Biochemist: A methionine, greasy and flexible, sits between a serine and a lysine in a helix at this site. The target is an Adf-1-like transcription factor from Dermacentor andersoni, possibly just one domain: MTPKVSAAMLIDAVKSHPVLYDKTHHLYKDTYHKNEIWAKIAEELGVSSALCQKKFKNLKDTFTKTKNQIRDSMKSGAGAHDVPLVKWKHFEAMTGIMEAVYQEPILCSNLEFGSFDG

The starting nanobody, numbered sequentially, is: QVQLQESGGGLVQPGGSLRLSCAASGDIIEIAFSGWYRQAPGHQRELVAVKLSERLGDYTESVKGRFTISRDNARKMVYLQMNSLKPEDTAVYYCNAFVPPSGVDEGLLYKYWGQGTQVTVSS

Computed backbone of the complex, before any changes:
Amino acid sequence: MTPKVSAAMLIDAVKSHPVLYDKTHHLYKDTYHKNEIWAKIAEELGVSSALCQKKFKNLKDTFTKTKNQIRDSMKSGAGAHDVPLVKWKHFEAMTGIMEAVYQEPILCSNLEFGSFDG
Amino acid sequence: QVQLQESGGGLVQPGGSLRLSCAASGDIIEIAFSGWYRQAPGHQRELVAVKLSERLGDYTESVKGRFTISRDNARKMVYLQMNSLKPEDTAVYYCNAFVPPSGVDEGLLYKYWGQGTQVTVSS
């Protein structure tokens, strides 16, 4: 039997616990506290803590990949390249978490537009 | 096939406001991402604003606080509200849209551009 983790439920659970992703949280480096929270989330979702943590890492990695694809598409604004973008259904839900992770807007207006650095 | 058409440009005095519209037509169910770009004479086209989701958007620094991007997926419309306009905002404004194939929850997005609408800010 291969247990499955609902990405939507996992994202909602993680949002309730900023200590898991917000580096400015005063308990962010408290591994014992974070592991207790992961155990609580795992119980709520009916899966192992290890599976929850692995799935969440994969969600963060996918968000970063999607964000980078959007940034690359923005670079093509002056000369239209068909840079493919892929719609990812969890992008909206992950945005709040990842804005805290990055401590900046997802698309920085100063990054690599190119029009003024020439 | 999808077509985008901008409207709402024109001549306005400094400090004035304009609302640009971008209508998408053709074989389209939704717009996943959208943006507004502008191009002044002698300059490269630059990104002005993006709308990535219902809550997530971003702006080039020079327009933050003055411009607001929005969209209405039911009507297949993208908007740019431009307030406190300055002469340096003078440009041709283009919308784009990233559109998934019909009925697809995830997958490749196709990019479409509008024809552009002129905005001129001068006293």

What are we comparing?

Structural biologist: Each mutant against the parent, the best design so far. The structures and binding effects are all computed predictions, not experimental results. Mutated positions belong to the nanobody, and the residues they contact belong to the target.

Biochemist: What happens with S to R at position 53, L to V at 56 and K to E at 111?

Structural biologist: This mutant is predicted to bind more weakly. In the parent, CDR2's L56 rests against T95, E99 and I106, while S53 and CDR3's K111 only graze the target. Shorter valine might lose that packing, but the mutant has no reliable pose to check.

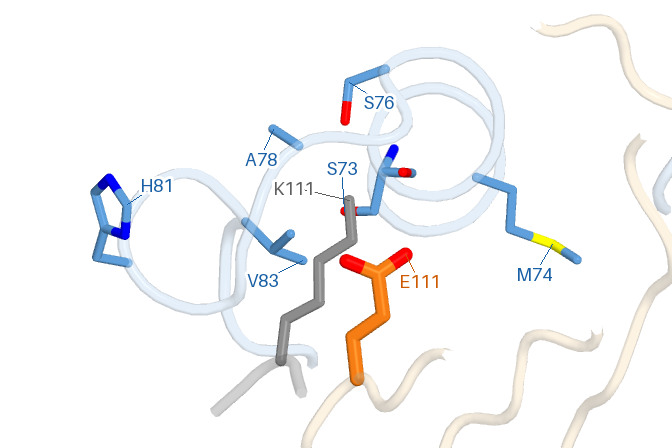
K to E at position 111 near target S73, S76 and H81, with the old side chain gray, the new one orange and target residues blue. Each close-up shows one of several predicted models, with close polar atoms joined by dashes; the description keeps to bonds found in a majority of the models.

Biochemist: And E to D at position 54 with R to H at 55?

Structural biologist: Predicted binding is about unchanged. E54 hydrogen-bonds to the backbone of E92, and R55 forms a salt bridge with E99. The new contacts are uncertain, but histidine is usually neutral, so that bridge may be dispensable.

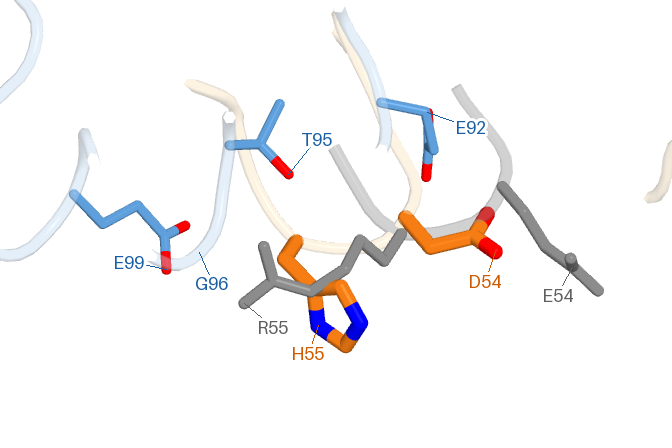
E to D at position 54 and R to H at 55, with target E92, T95 and E99.

Biochemist: What about L to P at position 52, D to Y at 105 and L to N at 109?

Structural biologist: They are predicted to diminish binding. L52 lies against I70 and L107, D105 skims K87, and L109 packs against K87 while pairing backbones with L85. No convincing pose emerges, though losing both leucines plausibly costs nonpolar contact.

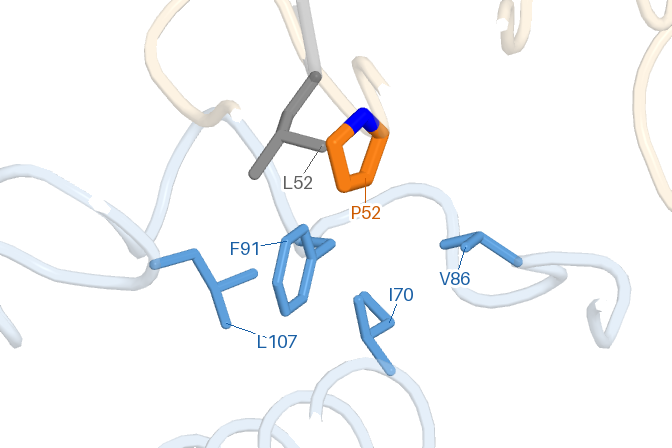
L to P at position 52, with target I70, F91 and L107.

Biochemist: Suppose we take S to R at position 53, L to P at 56 and F to P at 98?

Structural biologist: Predicted binding is weaker. Besides L56, this removes the CDR3 ring that covers S73 and L85. Proline also restricts the backbone and cannot donate a hydrogen bond, so the loops could be distorted, though the pose is unresolved.

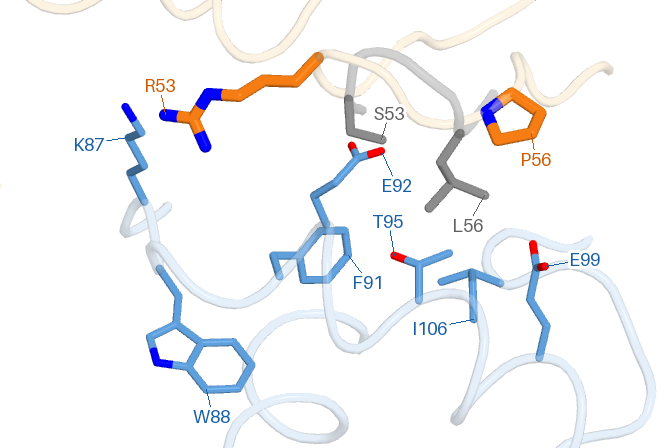
L to P at position 56 and S to R at 53, overlaid on the parent's pose near target E92, T95 and I106.

Biochemist: How does S to R at position 53 fare with E to D at 106?

Structural biologist: The pair is predicted to bind more weakly. S53 only brushes E92, and the nanobody's E106 only brushes K87. With no dependable new pose, the contacts don't explain the loss.

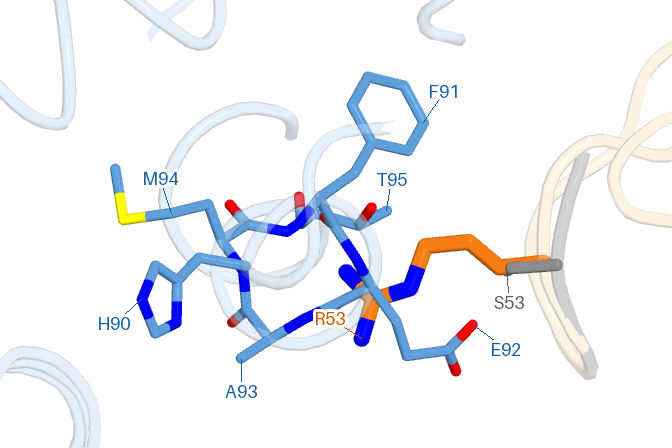
S to R at position 53, overlaid on the parent's pose near target F91, E92 and T95.

Biochemist: And V to W at position 50, S to R at 53 and R to Y at 55?

Structural biologist: These are predicted to diminish binding. V50 has no consistent partner, and tyrosine cannot keep R55's salt bridge. The pose is uncertain. Every mutant with R53 has lost ground, perhaps through crowding, but it never appears alone.

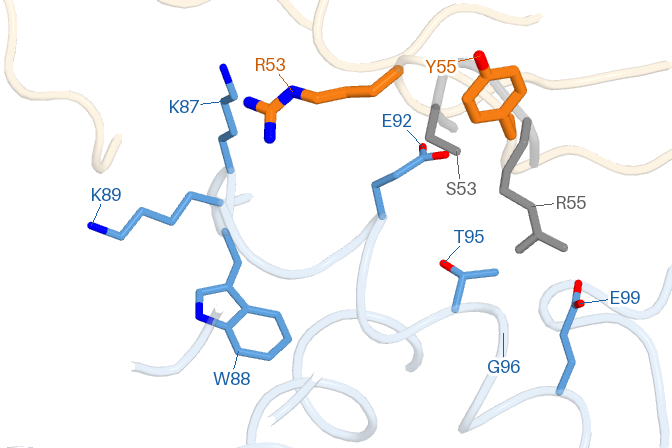
R to Y at position 55 and S to R at 53, overlaid on the parent's pose near target E92 and E99.

Biochemist: What of L to F at position 52 with L to M at 56?

Structural biologist: Predicted binding is weaker. Both replacements remain hydrophobic, so greasiness alone seems insufficient for the surfaces around I70 and T95. Shape may matter, but there is no trustworthy pose to show how.

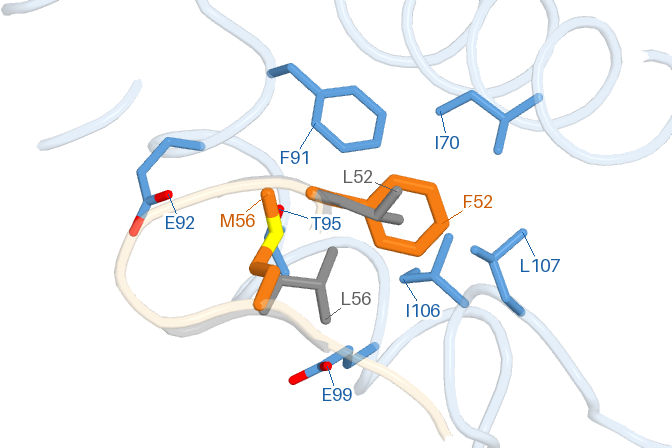
L to F at position 52 and L to M at 56, overlaid on the parent's pose near target I70, T95 and I106.

Biochemist: How about L to I at position 52, Y to R at 59 and K to T at 111?

Structural biologist: The mutant is predicted to bind about as tightly as the parent. Isoleucine might preserve the packing on I70 and L107, while Y59 and K111 have little contact to lose. Its placement remains unsettled.

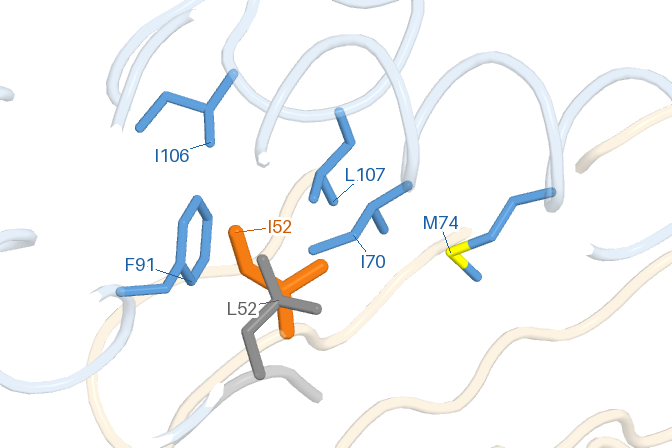
L to I at position 52, with target I70, F91 and L107.

Biochemist: And S to G at position 53 with L to V at 109?

Structural biologist: They are predicted to diminish binding. Valine could retain the backbone bond to L85 but reach less of K87, and glycine may loosen CDR2. Without a credible pose, both are guesses.

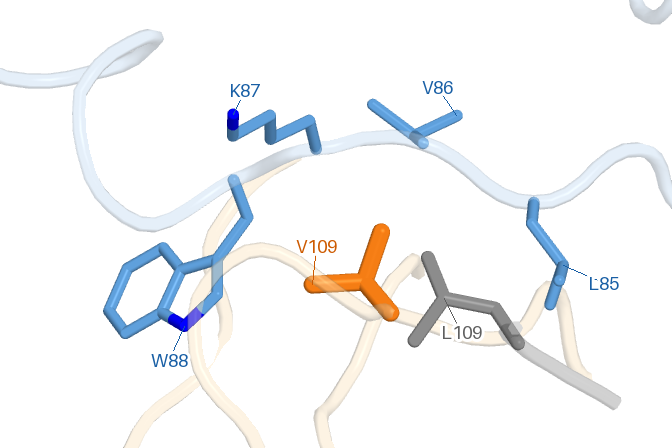
L to V at position 109, with target L85, V86 and K87.

Biochemist: What follows from F to Y at position 33, L to Y at 52 and L to I at 56?

Structural biologist: This mutant is predicted to bind more tightly, and becomes the parent. The pose shifts. In CDR1, Y33 keeps I70 and L85 and adds F91. Y52 keeps I70 and trades L107 for K67, R71 and F91. I56 keeps E99 and moves from T95 and I106 to F63, M98 and Y102. The nanobody's framework joins in, with Y37 hydrogen-bonding to the backbone of K75 and L47 packing against that lysine, while R55 reaches G96.

Tyrosine can cover nonpolar groups while its hydroxyl tolerates charged neighbours, which may suit this mixed surface. No single mutation can take the credit.

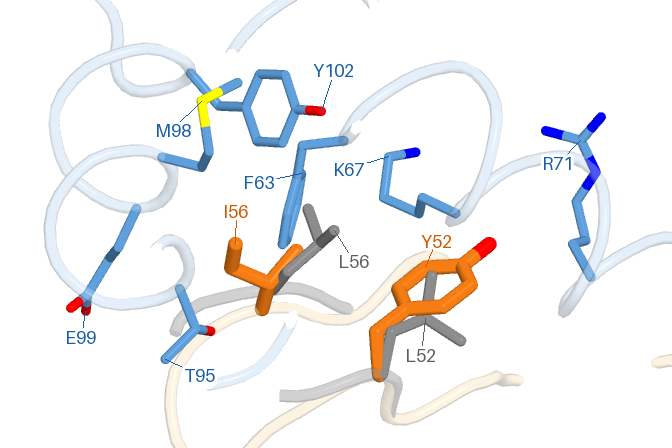
L to Y at position 52 and L to I at 56, with the old binder overlaid on the new pose near target F63, K67, R71 and M98.

Biochemist: What about N to I at position 96 with D to T at 105?

Structural biologist: Predicted binding is stronger, and both carry forward. In CDR3, N96 hardly reaches the methionine, M74, whereas I96 packs against it. T105 just grazes K87, where D105 had no lasting contact. The nanobody's Y37 loses its contacts with M74 and K75, so a nonpolar partner for the methionine may outweigh them, although the two mutations aren't separated.

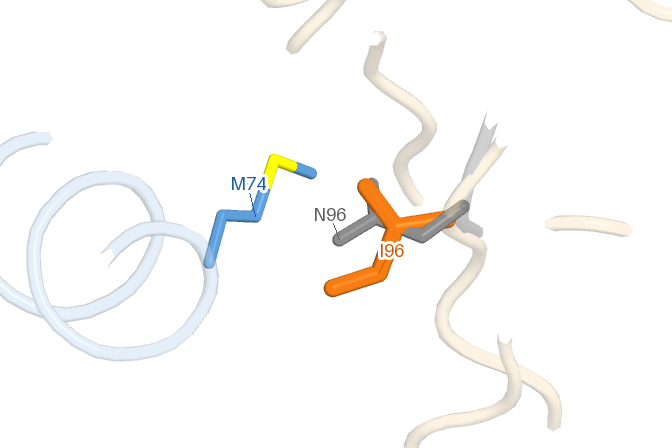
N to I at position 96, with target M74.

Biochemist: And S to A at position 34 with Y to L at 52?

Structural biologist: The mutant is predicted to bind much more weakly, with no reliable pose. S34 only skims M74, whereas Y52 spans K67, I70, R71 and F91. Leucine served in the starting arrangement but may be too small for this one.

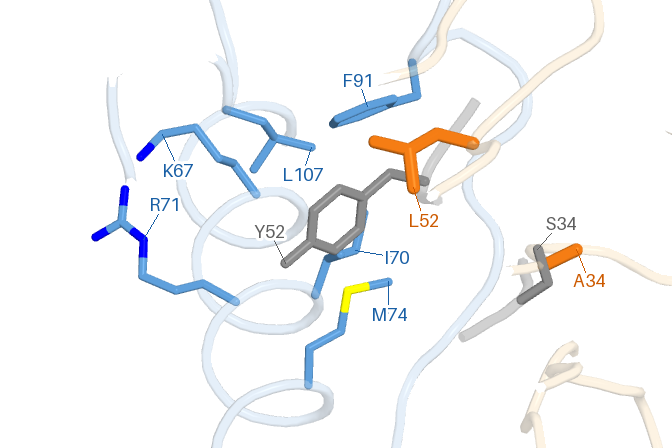
Y to L at position 52 and S to A at 34, with target K67, I70, M74 and F91.

Biochemist: How do F to V at position 98 and L to I at 109 fare?

Structural biologist: They are predicted to diminish binding sharply. F98 now covers S73, M74 and L85, a spread that valine probably cannot match. Isoleucine's branching near the backbone might also disturb the pairing with L85. The mutant's own contacts are unresolved.

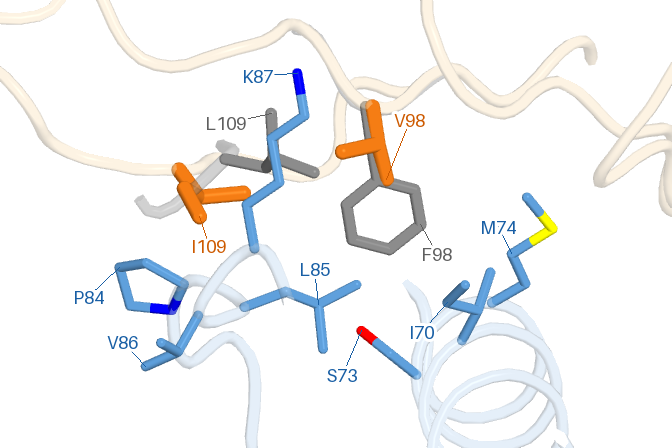
F to V at position 98 and L to I at 109, overlaid on the parent's pose near target M74, L85 and K87.

Biochemist: What about Y to E at position 33, G to T at 35 and G to L at 107?

Structural biologist: Predicted binding is far weaker, and the pose is uncertain. G35 lies just within reach of M74, and G107 pairs backbones with K87. One plausible cost is replacing Y33's ring with a charge beside nonpolar I70, L85 and F91.

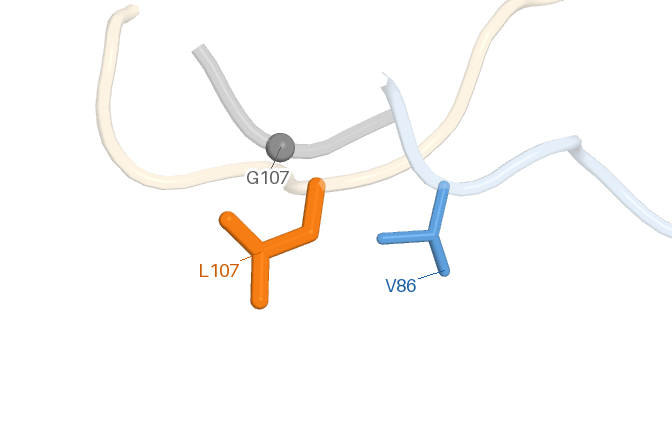
G to L at position 107, overlaid on the parent's pose near target V86.

Biochemist: And R to E at position 55 with G to N at 107?

Structural biologist: Together they are predicted to boost binding, giving a new parent. E55 gives up the salt bridge to E99 but still packs against T95 and E99, adding contact with G96 and a hydrogen bond to T95. N107 keeps the backbone bond to K87, so glycine isn't essential there. The new hydrogen bond may help, but the contacts don't fully explain a gain with two glutamates side by side.

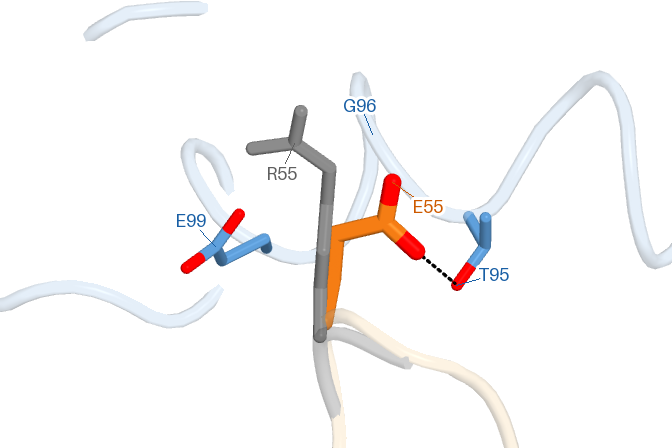
R to E at position 55, with target T95, G96 and E99.

Biochemist: What happens with S to V at position 34, Y to N at 52 and Y to G at 110?

Structural biologist: This mutant is predicted to bind much more weakly. It enlarges the residue beside M74 and removes both Y52's broad packing and Y110's contact with P84. The lost rings are likely causes, though no firm pose confirms it.

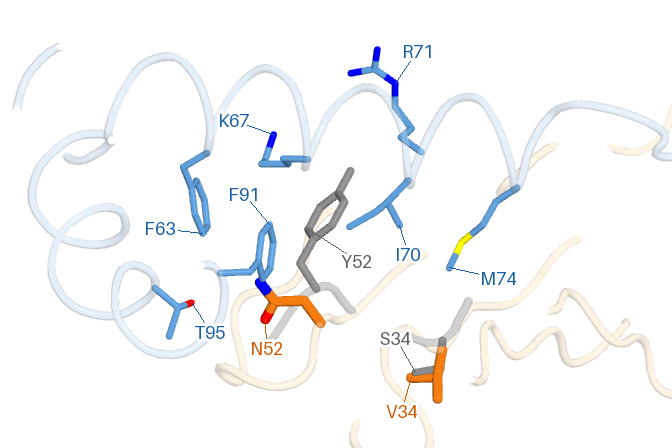
Y to N at position 52 and S to V at 34, overlaid on the parent's pose near target I70, R71, M74 and F91.

Biochemist: Which design comes out best overall?

Structural biologist: The one carrying Y33, Y52, E55, I56, I96, T105 and N107. It is predicted to bind much more tightly than the starting nanobody, with moderate confidence in its interface: QVQLQESGGGLVQPGGSLRLSCAASGDIIEIAYSGWYRQAPGHQRELVAVKYSEEIGDYTESVKGRFTISRDNARKMVYLQMNSLKPEDTAVYYCIAFVPPSGVTENLLYKYWGQGTQVTVSS

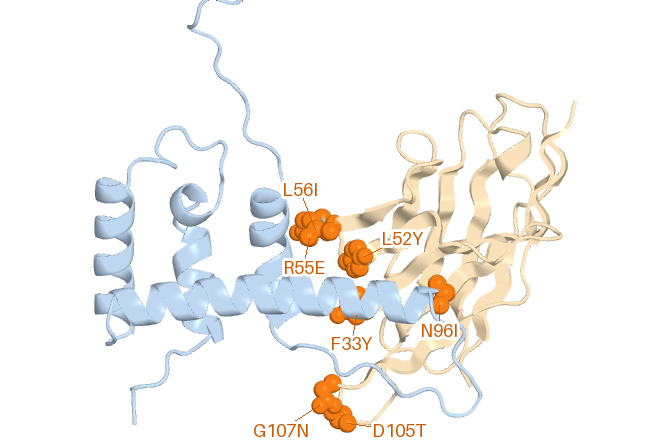
The final complex, with the target pale blue, the nanobody pale orange and side chains that differ from the start as orange spheres.

Biochemist: So what does this target want from a binder?

Structural biologist: The predictions favor broad packing on its helices: tyrosines at nanobody positions 33 and 52 against I70 and F91, and isoleucine at 56 against F63, M98 and Y102. They favor nonpolar cover for M74 from the nanobody's L47, V50, I96 and F98. Along the target's loop, nanobody positions 107 and 109 pair backbones with K87 and L85, and Y110 covers P84.

Polar contacts complete the modelled interface. The nanobody's S53 and E55 hydrogen-bond to T95, and its E30, D58 and K111 form salt bridges with K87, K67 and D82, respectively.

The predictions argue against shrinking the rings at 33, 52, 98 or 110, replacing L109, putting arginine at 53 or introducing prolines at contact positions. These mutations all come in combinations, so each individual preference remains an inference.